Interface edits in a nanobody designed against a phage integrase domain

The target was a phage integrase N-terminal SAM-like domain-containing protein from Actinomycetes.

Target sequence: METILLAPSASLPVEDRLHLAIAAYLARYKDLSRKHAATDLRAFVSWCQERGLQPLQAQRPHIELYVRWMQEQARYKPSTVSRRLSVVIGFFRTCVIDGVLEHSPADYVRRPHVPPESPTLA

Starting nanobody, numbered sequentially along the chain: QVQLQESGGGLVQAGGSLRLSCAASGTTFYLIDMGWYRQAPGKERELVASISFDGGTNYADSVKGRFTISRDNAKNTVYLQMNSLKPEDTAVYYCAVLGGVRGDDYDEPDYWGQGTQVTVSS

Predicted starting complex, target first:
């Protein structure tokens, strides 16, 4: 008679779609790594919320502005900026794999440099 | 902007109970670790209890078995149930967001509430 198909995650309220996408990403981590990934992803989500941006609607310029904000306003260490960007990239990649998004807005975002280690011998 | 509002403090007789609440806004509550701290007059602020985003708990030795931290993600609220109260529990109690949202120290408090007074009379 009829074939009615609903897009699974796309038909959920925005907050529930985000919560499910985050849970799916964090399921890839265990123990302390999951706690750290959750904290790192929360930093991005909070940055978006403070600016009225829905995280699942972020575009590449928003991701680049987040990186700049981490460097210039939050003044995170370069390694922290790099790690938190990696979490954002991984989150959006999982969103594409799971069909939550068609494209990752984090593709081709320039990675910030991390200074080389100091010499270890006198 | 992260805002934390404590409530539930007051005057109570020794042996009594109080339940503190901390309502959080401006953050993605299901991703945050929360802690309760207290500061008695002339003393350093100390951790009383913490709860991770996934429900793991930790307690100071001085309150184990008497205090229970819990969270309600639907209400964006963390609770501290304080039973068998003693005069030495008298302090201002603060809730805090933990987990290094603003840096890479995952156990450091990032944001504080304004505090609620708990007074235990003998």
């Amino acid at each position: 008679m009829e074939t009615i198909l609903l897009a699974p995650s796309a038909s959920l309220p925005v907050e529930d779609r985000l919560h499910l996408a985050i849970a799916a990403y964090l399921a890839r981590y265990k123990d302390l790594s999951r706690k750290h990934a959750a904290t790192d992803l929360r930093a991005f989500v909070s940055w978006c919320q403070e600016r009225g941006l829905q995280p699942l609607q972020a575009q590449r310029p928003h991701i680049e502005l987040y990186v700049r904000w981490m460097q210039e306003q939050a003044r995170y260490k370069p390694s922290t900026v790099s790690r938190r960007l990696s979490v954002v990239i991984g989150f959006f990649r999982t969103c594409v794999i799971d069909g939550v998004l068609e494209h990752s807005p984090a593709d081709y975002v320039r990675r910030p440099h991390v200074p080389p280690e100091s010499p270890t011998l006198a | 902007q992260v805002q934390l509002q404590e409530s539930g403090g007051g005057l109570v007789q020794a042996g009594g109970s109080l339940r503190l609440s901390c309502a959080a806004s401006g953050t993605t509550f299901y991703l945050i670790d929360m802690g309760w701290y207290r500061q008695a007059p002339g003393k350093e602020r100390e951790l009383v209890a913490s709860i991770s985003f996934d429900g793991g708990t930790n307690y100071a030795d001085s309150v184990k078995g008497r205090f229970t931290i819990s969270r309600d993600n639907a209400k964006n609220t963390v609770y501290l149930q304080m039973n068998s109260l003693k005069p030495e529990d008298t302090a201002v109690y603060y809730c805090a967001v933990l987990g290094g949202v603003r840096g890479d120290d995952y156990d450091e408090p990032d944001y504080w509430g304004q505090g609620t007074q708990v007074t235990v009379s003998s």

Every structure and every gain or loss described here was estimated by computation, not measured.

1. With Y30T and L31Y in CDR1, predicted binding was weaker than for the starting nanobody, which remained the template for further edits. Binder Y30 had rested against target H19 and I22, and binder L31 against target I22, A38 and R42. The variant could not be placed reliably. A smaller side chain at 30 may have given up packing surface, or a larger one at 31 may have crowded the target's helices.

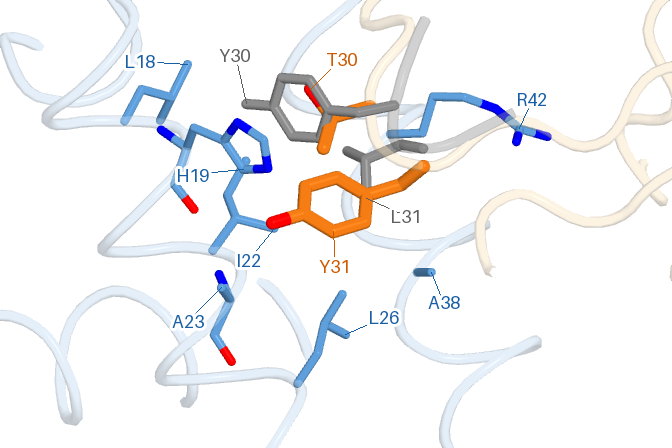
Y30T and L31Y overlaid on the template's pose, with old side chains in gray, new ones in orange and target residues, including H19, I22, A38 and R42, in blue. The close-ups each come from a single predicted structure, whose polar contacts are dashed; the text follows the consensus of the predictions, so the two can differ.

2. The variant carrying D54E, V101G and R102D came out ahead in the prediction and became the template. Binder R102 had only grazed target Y76 and R84, whereas D102 lay against Y76 and K77 and hydrogen-bonded to T80 and the K77 backbone. Binder G101 kept a backbone hydrogen bond to target R84 but lost the one to Y76, and the neighboring G103 gained backbone bonds to target T80 and R83. In CDR2, E54 formed a new salt bridge with target R34. An acid at 102 plausibly suited this basic surface better than arginine, although the three edits shared the result.

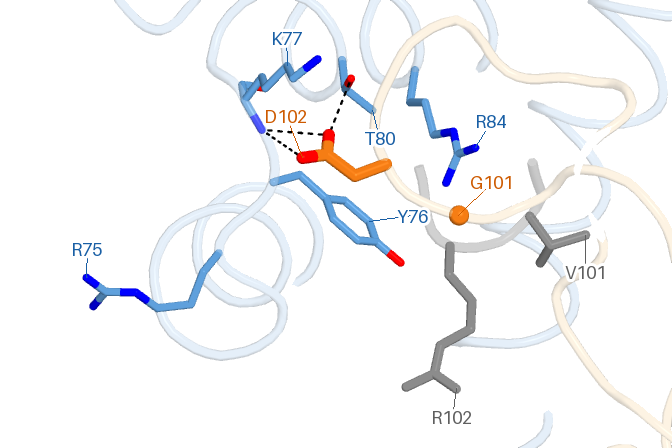
V101G and R102D near target Y76, K77, T80 and R84, with the earlier binder overlaid on the new pose.

3. Y30I, I32H and G99F together made predicted affinity fall sharply, and were discarded. In the template, Y30 touched target H19 and I22, binder I32 leaned on target R42, and binder G99 lay just within reach of target T39 and R42. No dependable binding geometry emerged for the variant. A phenyl ring in place of glycine may have lacked room, but either CDR1 edit could also have contributed.

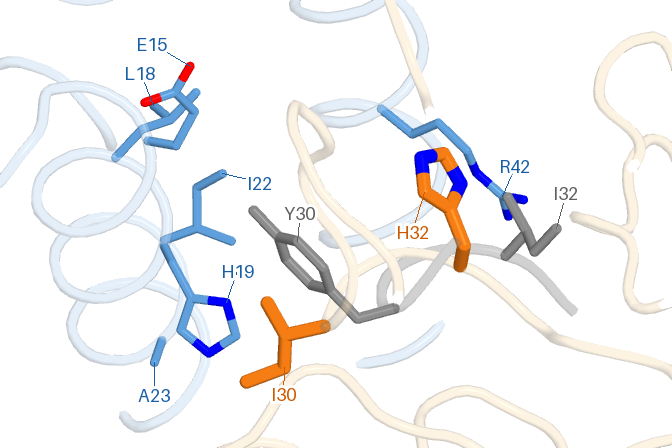
Y30I and I32H with target H19, I22 and R42.

4. T27A with E54R was computed to be strongly unfavorable, so the template stood. Binder T27 had made only marginal contact with target R42, S46 and Q49, while binder E54 had paired with target R34. Setting one arginine opposite another was the likelier cause, though the edits were not separated and the variant's placement was too uncertain to show repulsion.

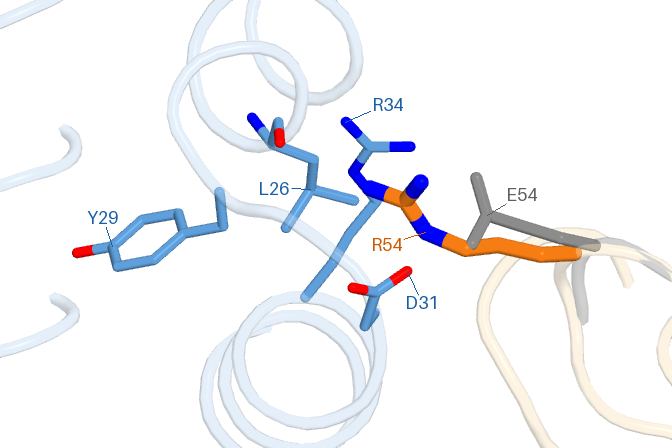
E54R overlaid on the template's pose, near target L26, Y29, D31 and R34.

5. The single CDR3 edit Y106N underperformed by a wide margin in silico and was not kept. The tyrosine had packed against target H36, T39 and D40 and hydrogen-bonded to D40 and R83. With asparagine, no convincing complex was obtained. Its amide can form hydrogen bonds, but the short side chain presumably supplied neither the ring's surface nor the hydroxyl's reach.

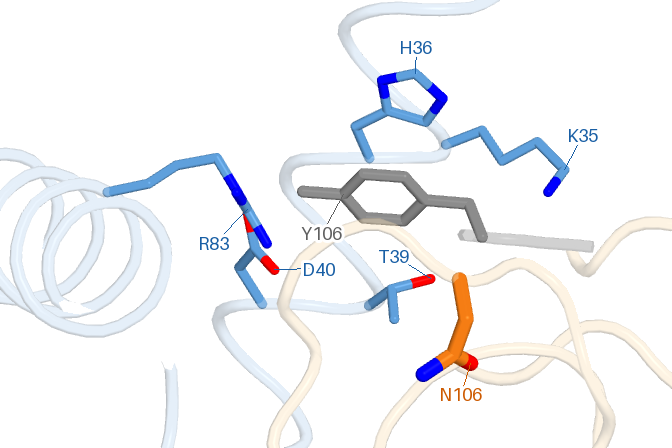
Y106N overlaid on the template's pose, beside target H36, T39, D40 and R83.

6. Combining G26S, E54D and D107M weakened predicted binding, leaving the template unchanged. Target K35 lost its salt bridges to binder D107 and D33, and the methionine found no stable partner. Binder D54 only brushed target R34, and binder S26 made no lasting contact. The hydrogen bond to target Q49 passed from binder T28 to T27. Lost charge pairing around the lysine offered a reasonable, though unisolated, explanation.

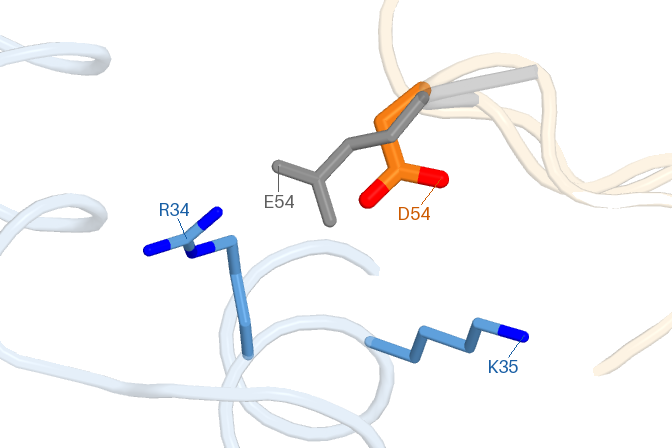
E54D with target R34 and K35.

7. D104E and Y106L came out behind in the prediction and were dropped. Binder L106 still packed against target K35, H36 and T39, but could not reproduce tyrosine's hydrogen bonds to target D40 and R83. Binder E104 lacked the salt bridge that aspartate had made with that same arginine. Nearby, binder G100 let go of target R84, and binder D102 of target K77. Nonpolar packing apparently did not compensate for the thinner polar network.

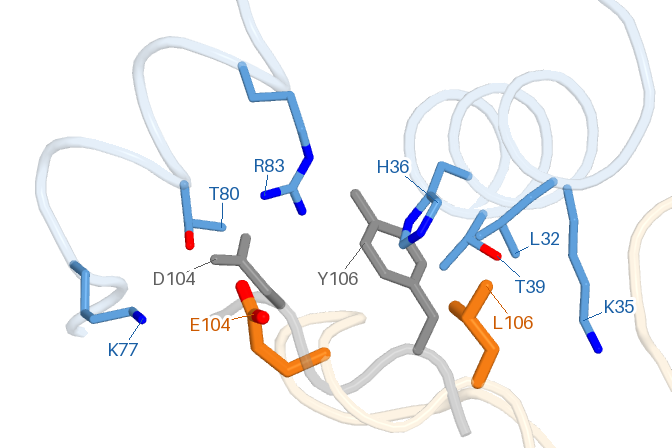
D104E and Y106L among target K35, H36, T39, K77, T80 and R83.

8. Predicted affinity fell with D102G alone, and the template kept its aspartate. Glycine hydrogen-bonded to target T80 through its backbone, but the packing against target Y76 and K77 disappeared, as did the bond to the K77 backbone. Binder G103 also lost its bond to target T80. The aspartate side chain thus seemed both to grip the target loop and to help position its own neighbor.

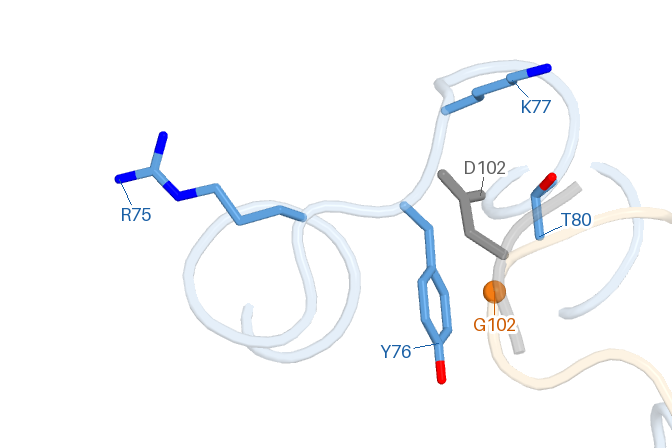
D102G beside target R75, Y76, K77 and T80.

9. G100T was computed to be unfavorable and was set aside. Threonine packed against target R42, but glycine's backbone hydrogen bond to target R84 was gone. Binder L31 lost contact with target A38, and binder G103 its bond to target T80. New contacts, including a salt bridge from binder D104 to target K77, did not offset these losses. A β-branched residue may have disfavored the loop shape that glycine allowed.

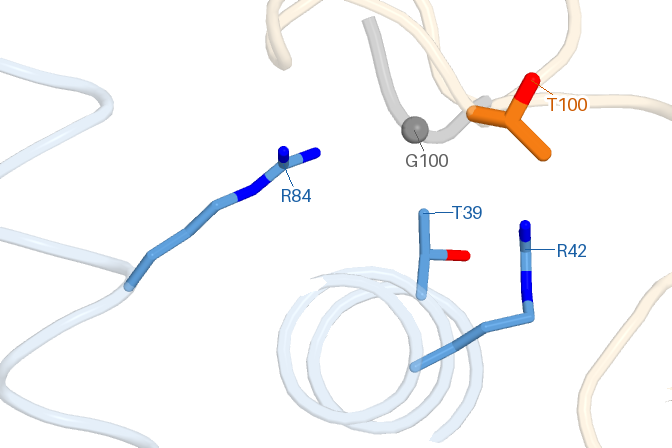
G100T with target T39, R42 and R84.

10. The conservative edit D107E underperformed in silico, so aspartate stayed. Both acids formed a salt bridge with target K35, and the only contact lost was between binder L31 and target A38. The contacts did not clearly explain why an extra methylene group mattered.

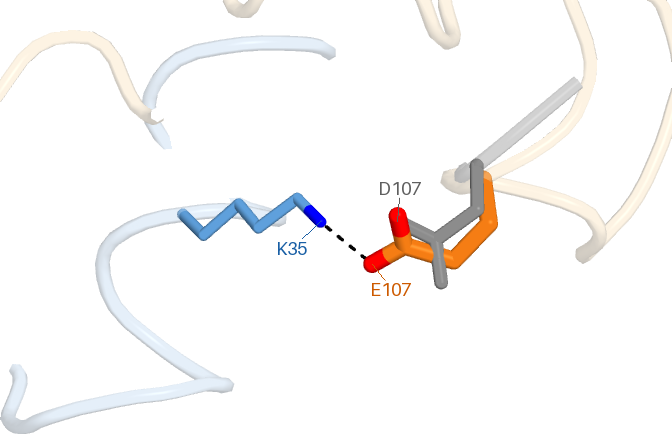
D107E opposite target K35.

11. E54D, now made alone, gave stronger predicted binding and entered the template, restoring the starting residue. Aspartate kept the salt bridge to target R34, so the contacts did not distinguish the two acids; the shorter chain may have cost less flexibility on binding. The result suggested that the gain in variant 2 came from its CDR3 edits, and that E54D was not by itself responsible for the loss in variant 6.

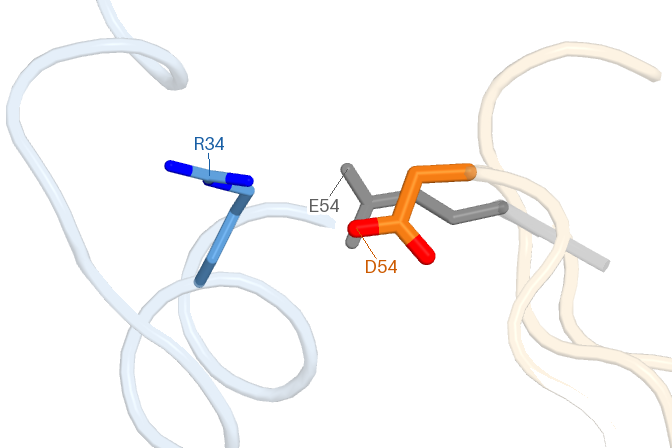
E54D opposite target R34.

12. With I32V and D110E, predicted affinity rose, and both edits were carried forward. Binder V32 packed against target R42 as isoleucine had. Binder D110 had held no consistent contact, but the longer E110 reached the same arginine and formed a salt bridge. That ion pair was the most visible explanation, although a contribution from the smaller valine could not be excluded.

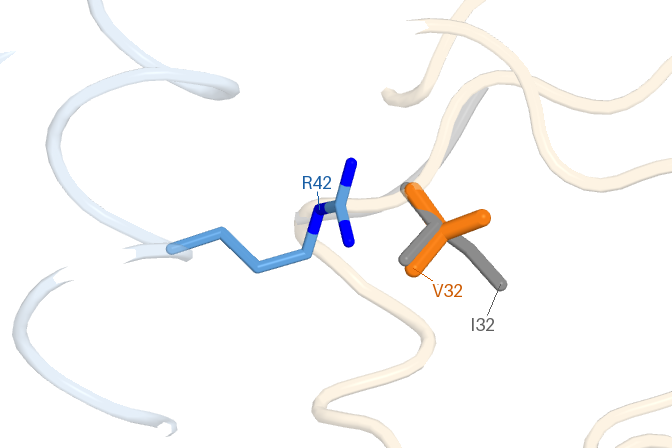
I32V beside target R42.

13. The pair G100Y and D104Q came out far behind in the prediction and was not adopted. Binder position 100 lost its backbone bond to target R84, and the new ring lay against target L32 and K35 instead. Binder position 104 exchanged a salt bridge with target R83 for a glancing contact with target H36. The backbone bond from binder L98 to target R42 also vanished. Such different partners suggested that CDR3 had been displaced.

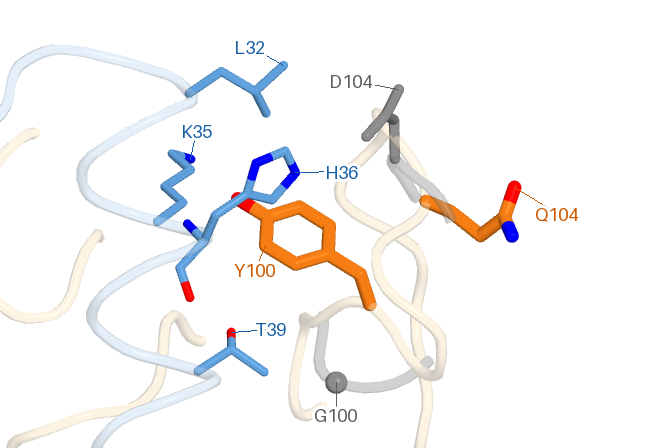
G100Y and D104Q near target L32, K35, H36 and T39, with the earlier binder overlaid on the new pose.

14. Predicted binding was weaker when V32I was combined with D102G, and the template was retained. Either residue at binder position 32 packed against target R42. Glycine at 102 again gave up the contacts with target Y76 and K77, and this time binder G103 lost its backbone bonds to both target T80 and R83. The resemblance to variant 8 pointed to D102G as at least part of the cause.

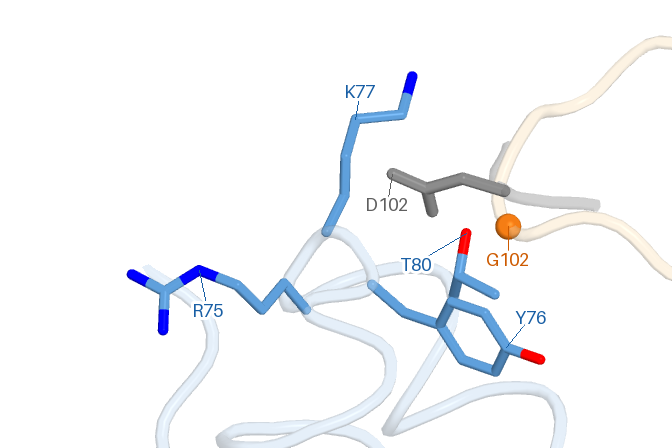
D102G with target R75, Y76, K77 and T80.

15. The variant with D33S and V97I outperformed the template in silico and replaced it. Binder D33 had packed against target K35 and formed a salt bridge with it, whereas serine scarcely reached the lysine. Binder position 97 remained at the fringe of target R42. These contacts did not account for the gain, but the ion pair at 33 appeared dispensable in this setting, perhaps because binder D107 still engaged the lysine.

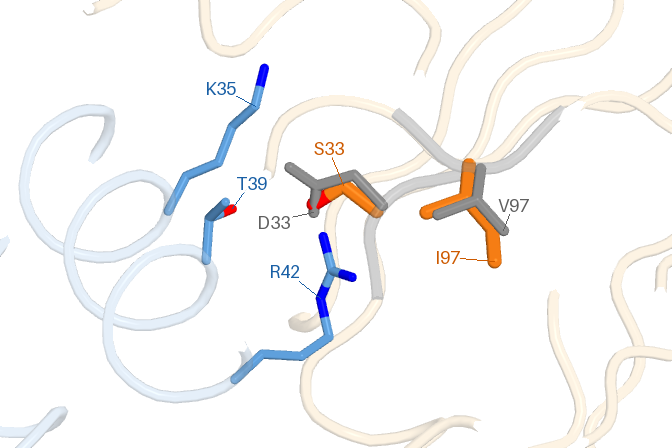
D33S and V97I near target K35, T39 and R42.

16. S33W and D102Q brought a large fall in predicted affinity, and neither was kept. Tryptophan packed against target K35, which lost its salt bridge to binder D107. Glutamine preserved the packing on target Y76 and K77 and bonded to the backbones of R75 and K77, but no longer to T80. Binder G101 also lost its bond to target R84. Bulk beside the lysine, loss of charge at 102, or both may have been responsible.

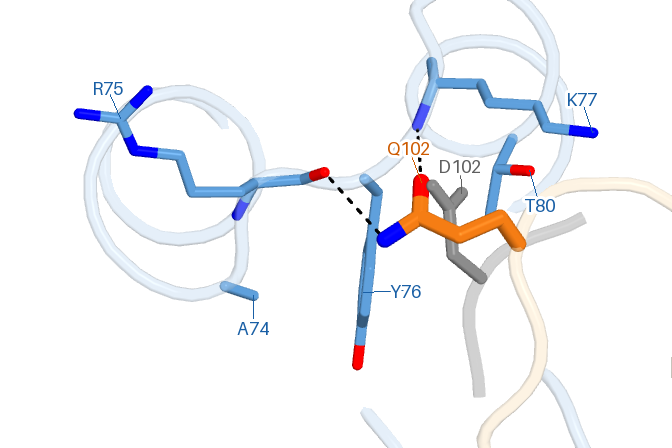
D102Q beside target R75, Y76, K77 and T80.

17. G99F together with D102G was computed to be highly unfavorable, and the template stayed as it was. The variant had no trustworthy placement. Binder D102 had held target Y76, K77 and T80, while binder G99 had only skirted target T39 and R42. The loss exceeded those in earlier D102G variants, and both variants containing G99F fared very poorly, suggesting little room for a ring at 99.

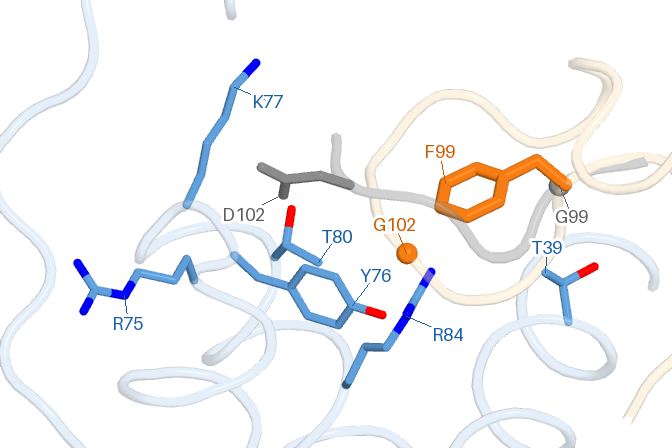
G99F and D102G overlaid on the template's pose, near target T39, Y76, K77, T80 and R84.

18. L31Y, F53K and Y106D gave much weaker predicted binding and were rejected. Binder L31 had packed against target I22, A38 and R42, binder F53 against target L26, R34, K35 and A38, and binder Y106 against target H36, T39, D40 and R83. No well-defined complex was modelled. Replacing two aromatic rings with charges while enlarging the leucine probably disrupted much of the packing, but the individual costs could not be separated.

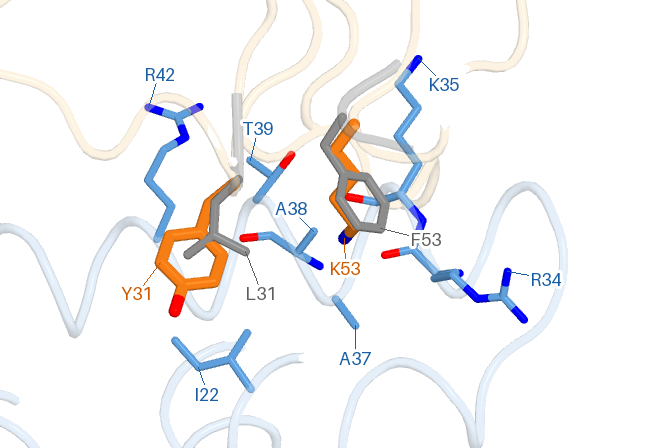
L31Y and F53K overlaid on the template's pose, among target I22, R34, K35, A38 and R42.

The best design overall was variant 15, whose predicted binding was far stronger than the starting nanobody's and whose interface was modelled with confidence. It carried I32V, D33S, V97I, V101G, R102D and D110E.

Final sequence: QVQLQESGGGLVQAGGSLRLSCAASGTTFYLVSMGWYRQAPGKERELVASISFDGGTNYADSVKGRFTISRDNAKNTVYLQMNSLKPEDTAVYYCAILGGGDGDDYDEPEYWGQGTQVTVSS

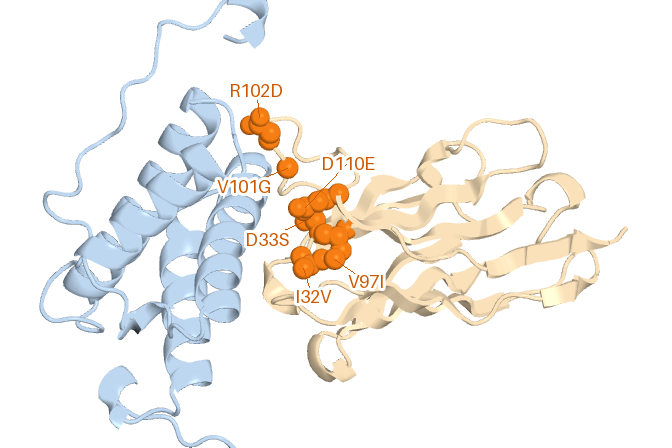
The final complex, with the target in pale blue, the binder in pale orange and side chains that differ from the start as orange spheres.

The predictions favored a binder that met this basic surface with well-placed acids. D102 held target Y76, K77 and T80, while binder D54, D107 and E110 paired with target R34, K35 and R42, respectively. Length mattered as well as charge: aspartate was preferred at 54 and 107, whereas glutamate supplied the reach at 110. Not every salt bridge was needed, since the best design had serine at 33.

They also favored keeping binder Y106, which combined ring packing with hydrogen bonds, and the aromatic and aliphatic side chains at 30, 31, 32 and 53 against the target's helices, although those four were only edited in combination. A glycine-rich CDR3 offered backbone hydrogen bonds from 100, 101 and 103 to target T80, R83 and R84. The changes to avoid, on this computed and partly combined evidence, were larger side chains at binder positions 99 and 100, tyrosine at 31, tryptophan at 33, positive charge at 53 or 54, and replacement of D102, D104 or Y106.